# Nanobody replacements against a Wickerhamomyces thioesterase domain-containing protein

Target sequence: MYSIFKYLLYAYLLSSYKSLPLAYYVRFYWQAFKNLILPIYFPSFLDKNSSPFQTKTIHTYNSPFECDIYLHKSNSTYFEELDISRTKLMTLIFQKFFIKYKTESGTWAYVPVANVFTSFKKEIKPYQKYDVKSRILGWDSKWIFILSKFESGQGLHAVSITKYVLKDKRKTIAPVKALEFCGEESRKGVEMVDWFIETGDVEELEI

Starting nanobody, numbered sequentially: EVQLVESGGGVVQPGGSLRLSCVASRIGKKLKSMAWYRQTPGNQRDWLATINSKGRTKYADSVKGRFTVSRDNAKNTVYLQMNSLRPEDTALYYCRDLARGYWGQGTLVTVSS

Structure prediction before any mutation:
Amino acid sequence: MYSIFKYLLYAYLLSSYKSLPLAYYVRFYWQAFKNLILPIYFPSFLDKNSSPFQTKTIHTYNSPFECDIYLHKSNSTYFEELDISRTKLMTLIFQKFFIKYKTESGTWAYVPVANVFTSFKKEIKPYQKYDVKSRILGWDSKWIFILSKFESGQGLHAVSITKYVLKDKRKTIAPVKALEFCGEESRKGVEMVDWFIETGDVEELEI
Amino acid sequence: EVQLVESGGGVVQPGGSLRLSCVASRIGKKLKSMAWYRQTPGNQRDWLATINSKGRTKYADSVKGRFTVSRDNAKNTVYLQMNSLRPEDTALYYCRDLARGYWGQGTLVTVSS
């Protein structure tokens, strides 16, 4: 009886590994290290991105520690997964920009979040596997907009739009400076973002 | 994939009117939010008007009161009615499928005396 309790506890902790102490920081900083630091020493790790509109995906699951009292993923825990998904996206799409900026200026450019809009559609159950897919939706002279979707075999769980700005300390960096490294893609109209948020039609946007 | 075809462009005198149409060619795909843009040489495309699947509209201040966007869902078509046209309205006019990001080829509108 005592030994079986010990093994049941170990199984529970192992099954929740993504929510253990420091797991978020490992997941978050692994994206930055893999996509920005490793390519400095090993050029084969440079992403061969041909479009700023490519979708980047993370595969994950709903840990029991992330659930609310109704045994569904707590709304607040979506933002942790958004952080990781958006970090993967930005460090890959703007990889060459970030590396060159660090090399030339001695400091890393960073991407603070100004706003996040999230529409919750379908609940995610304990241990349910799902994907977080993110892509650049558009930009203007200052802001970059990211579309993210939480999806599984059971359909759409959530849609999010994030508003980013590129910065170095107090300096705002225009998005076109980063996009010069991504090819010839034309500017997207940012007025459509306000439209989709205002009308509630954000799920119509294709990932 | 959605193919968008604009039509109705042409030459018109100042103060005149013109109606543009945008038709989606793919059968089985219904249009969602649609928008009209225009572009002059050397400039980026300017947003003019947007309409969702339920008929809700929004207009740029530069065209509010003169342009009207409408749709016919049975025909999978979006229209732009342009009234009180001015020489500065001369541009290449595009429709856009906002949900999917597709553009039409554009139709030229020239307003000249």

All structures here are computed, and the binding outcomes are predicted from them rather than measured.

## Round 1: S53K/T57M

Problem: In the binder's CDR2, S53 grazes target E204 and T57 grazes target W195. Would S53K/T57M change predicted binding?

Solution: Yes, predicted binding is stronger, and both replacements are kept. K53 forms a salt bridge with E204, the likelier cause, since M57 still only brushes W195.

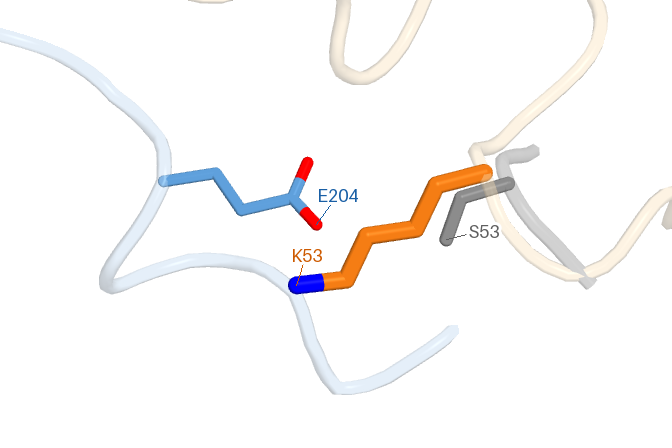
S53K beside target E204, with the old side chain gray, the new one orange and the target blue. Each close-up shows one of several predicted models, with close polar atoms joined by dashes; the text goes by what most predictions agree on, which may be fewer bonds.

## Round 2: S33I/K58M

Problem: CDR1's S33 hydrogen-bonds to target W195 and touches F196; CDR2's K58 also meets W195. Characterise the outcome of S33I/K58M.

Solution: Predicted binding is greatly impaired. No reliable pose emerges, and neither replacement can be blamed alone.

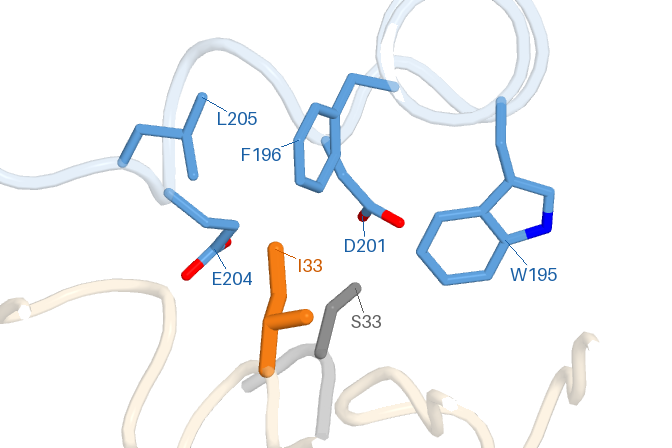
S33I near target W195, F196 and E204.

## Round 3: S33V/R56G

Problem: Binder S33 contacts target W195 and F196, while CDR2's R56 lies against target W195 and T199. Does S33V/R56G compromise recognition?

Solution: Yes, predicted recognition suffers severely, leaving the pose uncertain. Glycine may forfeit R56's packing, but its effect is not isolated.

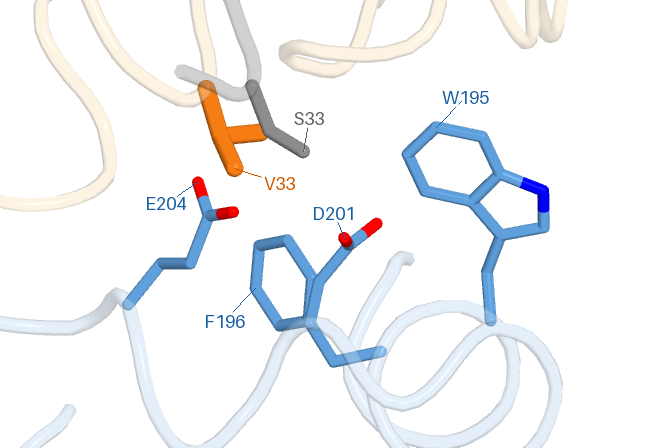
S33V near target W195 and F196.

## Round 4: N52Y/K58N

Problem: CDR2's N52 and K58 both touch target W195, and N52 hydrogen-bonds to target D201. Would N52Y/K58N bind differently from the best design so far?

Solution: Yes, it is predicted to bind far more weakly, without a dependable pose. Tyrosine may be too large to reproduce asparagine's bond.

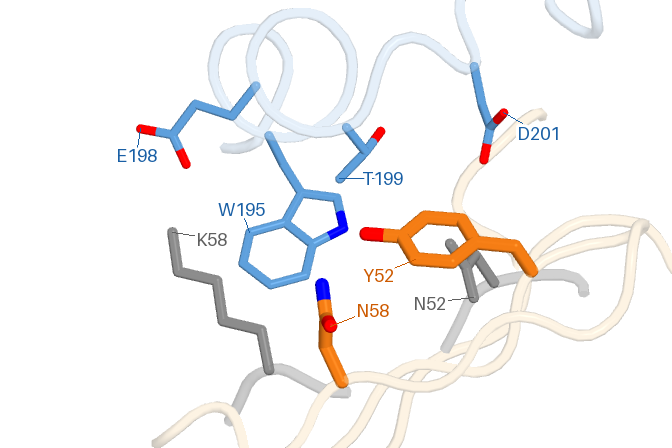
N52Y/K58N near target W195 and D201.

## Round 5: R96Y/G101Y

Problem: In CDR3, R96 grazes target K188 and G101 has no lasting contact. Characterise the outcome of R96Y/G101Y.

Solution: Predicted binding is greatly improved, and both tyrosines are kept. Y96 hydrogen-bonds to target R187. Y101 nestles against target R135, L137, L205 and E206, bonding to E206's backbone. Added packing and removal of a positive charge near K188 may both help.

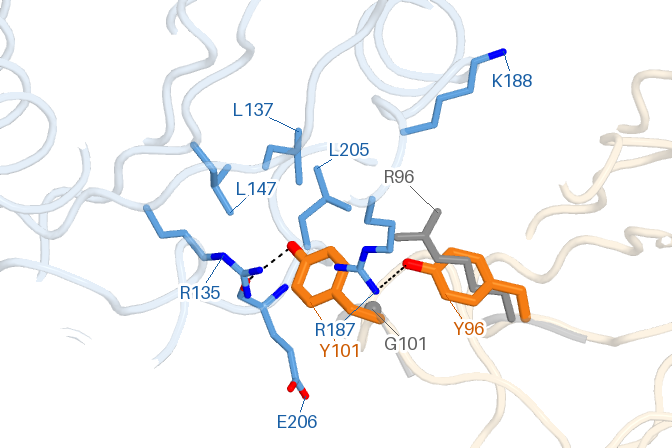
R96Y/G101Y among target R135, L137, R187 and E206.

## Round 6: A99S/Y101G

Problem: CDR3's A99 touches target E204 and pairs backbones with target E206; binder Y101 covers the L137 patch. Does A99S/Y101G compromise recognition?

Solution: Yes, predicted recognition falls sharply. S99 touches E204 without the backbone pairing, and G101 merely skims target R187. Losing the ring is probably the main cost.

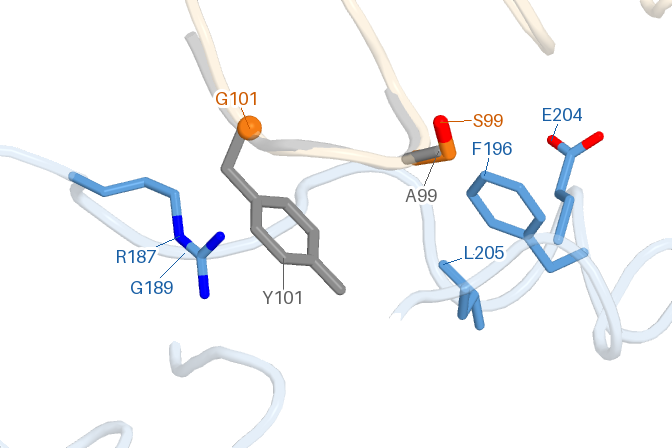
A99S/Y101G near target R187 and E204, with the old binder overlaid on the new pose.

## Round 7: R100H/Y101W

Problem: CDR3's R100 forms a salt bridge with target E206, whose backbone bonds to binder Y101. Would R100H/Y101W alter binding?

Solution: Yes, computed binding is much weaker, with no trustworthy pose. Mostly neutral histidine may lose the charge pairing, and tryptophan may fit tyrosine's site poorly.

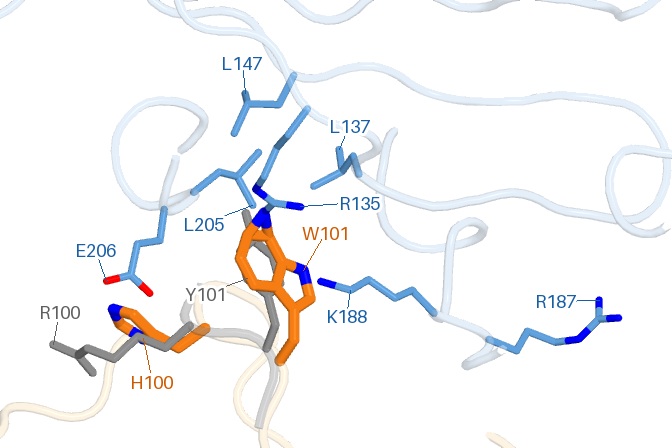
R100H/Y101W near target R135, L137 and E206.

## Round 8: Y96F/L98M

Problem: In CDR3, Y96 bonds to target R187 and L98 rests on target F196. Characterise the outcome of Y96F/L98M.

Solution: Predicted binding is impaired. F96, lacking a hydroxyl, loses the bond. M98 reaches target M192, W195 and F196, but binder W47 and T50 lose M192, possibly offsetting that gain.

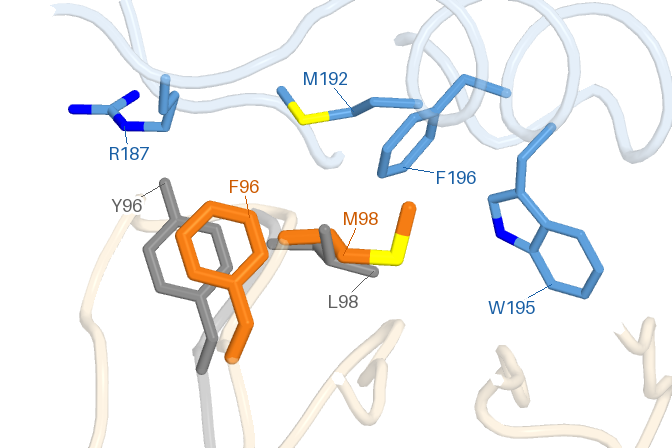
Y96F/L98M near target R187, M192 and F196.

## Round 9: S33N/Y96M

Problem: Binder S33 now bonds to target E204 while touching W195 and F196; binder Y96 bonds to target R187. Does S33N/Y96M compromise recognition?

Solution: No, predicted recognition is essentially unaffected, and the pair is not kept. N33 hydrogen-bonds to target W195, D201 and E204, while M96 makes no stable contact. Gain and loss may cancel.

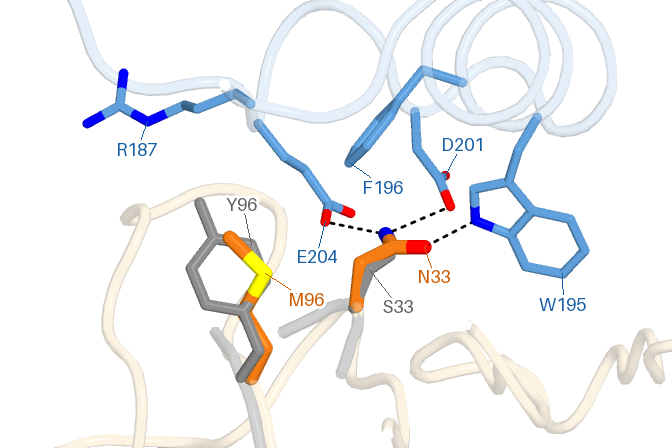
S33N/Y96M near target R187, W195, D201 and E204.

## Round 10: K32H/Y96Q

Problem: CDR1's K32 leans on target E204, and binder Y96 bonds to target R187. Would K32H/Y96Q change binding?

Solution: Yes, modelled binding is far weaker, and the pose is unresolved. Losing either a positive charge near acidic residues or the aromatic ring could contribute.

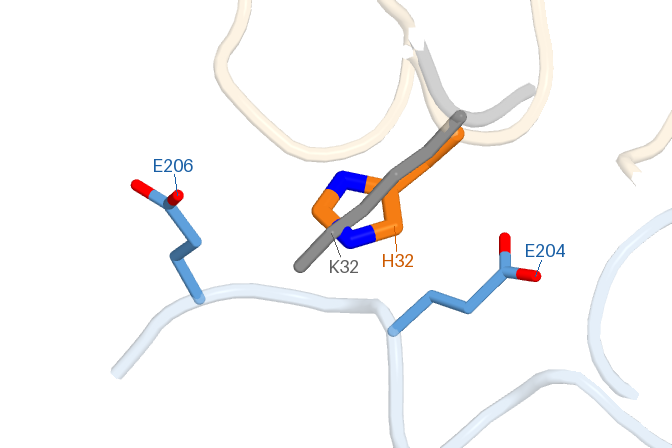
K32H near target E204 and E206.

## Round 11: K58F/Y96H

Problem: Binder K58 now only brushes target M192 and W195, while Y96 reaches target R187. Characterise the outcome of K58F/Y96H.

Solution: Predicted binding is impaired. F58 meets target W195 and T199, but H96 has no steady partner and binder R56 loses its salt bridge to target E198. These losses may outweigh the packing.

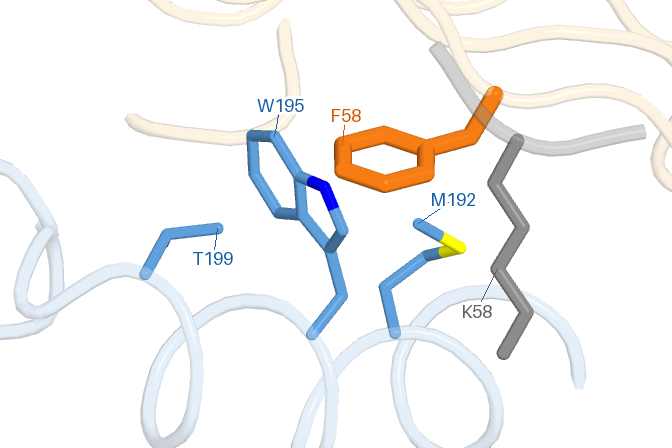
K58F near target M192, W195 and T199.

## Round 12: L98W/A99N

Problem: Binder L98 touches target F196, and A99 lies along target E204 and E206. Does L98W/A99N compromise recognition?

Solution: Yes, predicted recognition deteriorates greatly. No convincing pose results; the larger side chains may crowd CDR3 against the target.

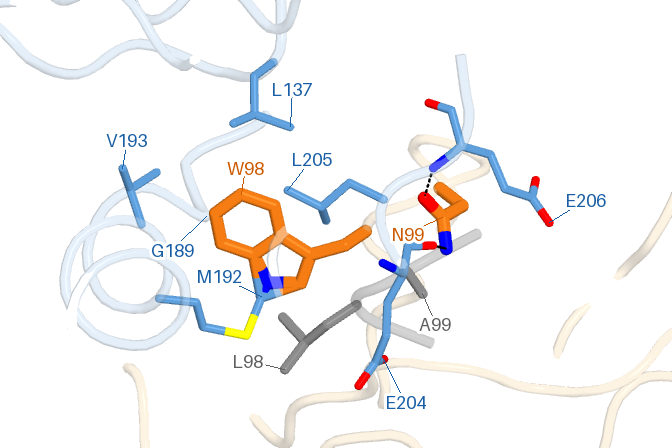
L98W/A99N near target M192, E204 and E206.

## Round 13: S33A/N52S

Problem: Binder S33 and N52 hydrogen-bond to target E204 and D201, respectively. Would S33A/N52S affect binding?

Solution: Yes, expected binding is much weaker. A33 keeps a backbone bond to E204 and S52 touches target W195, but both side-chain bonds vanish, plausibly explaining the drop.

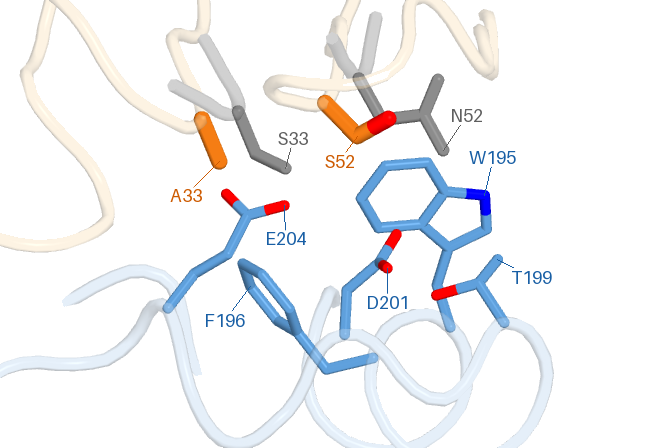
S33A/N52S near target W195, D201 and E204.

## Round 14: S33I/A99S

Problem: Binder S33 contacts target W195, F196 and E204; A99 touches E204 and pairs backbones with target E206. Characterise the outcome of S33I/A99S.

Solution: Predicted binding is improved, and both are kept. I33 fits against target F196, D201 and E204. S99 adds a bond to E204's backbone while retaining the pairing, and binder K32 gains a salt bridge to E206. Both replacements appeared in losing pairs, suggesting that their partners or surroundings mattered.

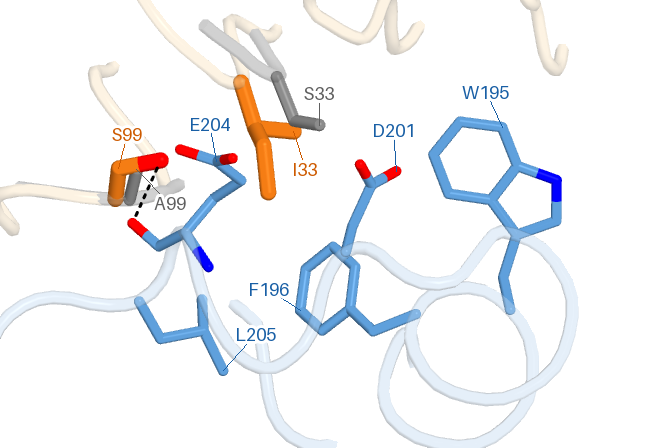
S33I/A99S near target F196, D201 and E204.

## Round 15: S99N/R100G

Problem: Binder S99 bonds to the backbones of target E204 and E206, and R100 pairs with E206's charge. Does S99N/R100G compromise recognition?

Solution: Yes, predicted recognition drops steeply. N99 bonds to both backbones, but G100 loses contact and the pose shifts. The missing salt bridge and a looser loop are plausible causes.

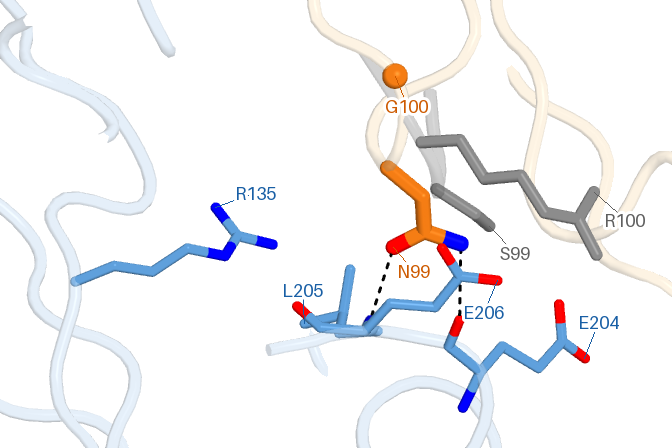
S99N/R100G near target E204, L205 and E206.

## Round 16: S99R/R100H

Problem: Binder S99 holds the target backbone, beside R100's salt bridge to target E206. Would S99R/R100H bind differently from the best design so far?

Solution: Yes, predicted binding is far weaker. R99 gains a salt bridge to target E204, but H100 merely touches E206, and binder K32 loses its bridge there too. Charge pairing with E206 appears hard to replace.

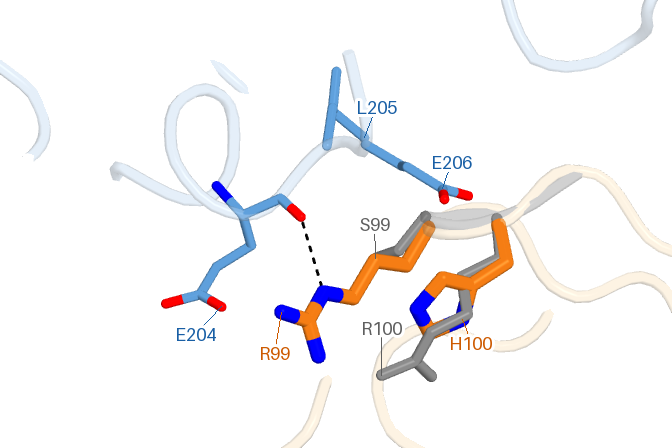
S99R/R100H near target E204 and E206.

## What the target wants

The best design overall carries S33I/S53K/T57M/R96Y/A99S/G101Y and is predicted to bind far better than the start.

Final sequence: EVQLVESGGGVVQPGGSLRLSCVASRIGKKLKIMAWYRQTPGNQRDWLATINKKGRMKYADSVKGRFTVSRDNAKNTVYLQMNSLRPEDTALYYCYDLSRYYWGQGTLVTVSS

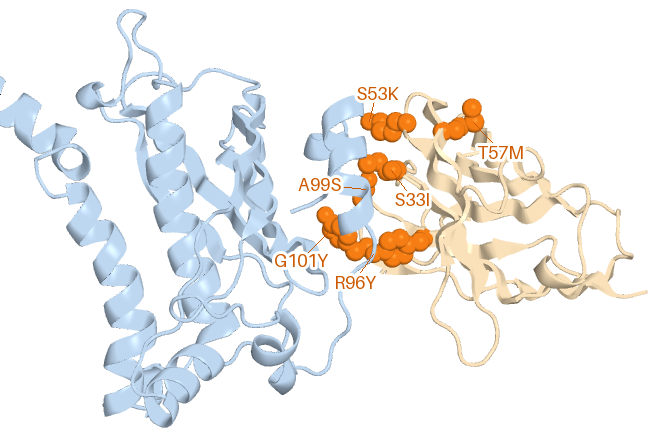
The final complex, with the target pale blue, the binder pale orange and changed side chains as orange spheres.

The predictions favor positive binder residues facing the target's acidic end: K53 at E204, and K32 and R100 at E206. In CDR3 they favor Y101 against target R135 and L137, Y96 beside target R187 and K188, and a small serine at 99 bonding to the target backbone. Along the target's helical surface, they favor hydrophobic binder I33 and L98 on F196, polar N52 bonding to D201, and W47, T50 and K58 covering the M192 and W195 patch.

They disfavor removing the charge at binder position 100, replacing Y101 or N52, and bulky residues at 98 and 99. Every round pairs two replacements, so these individual preferences remain inferences.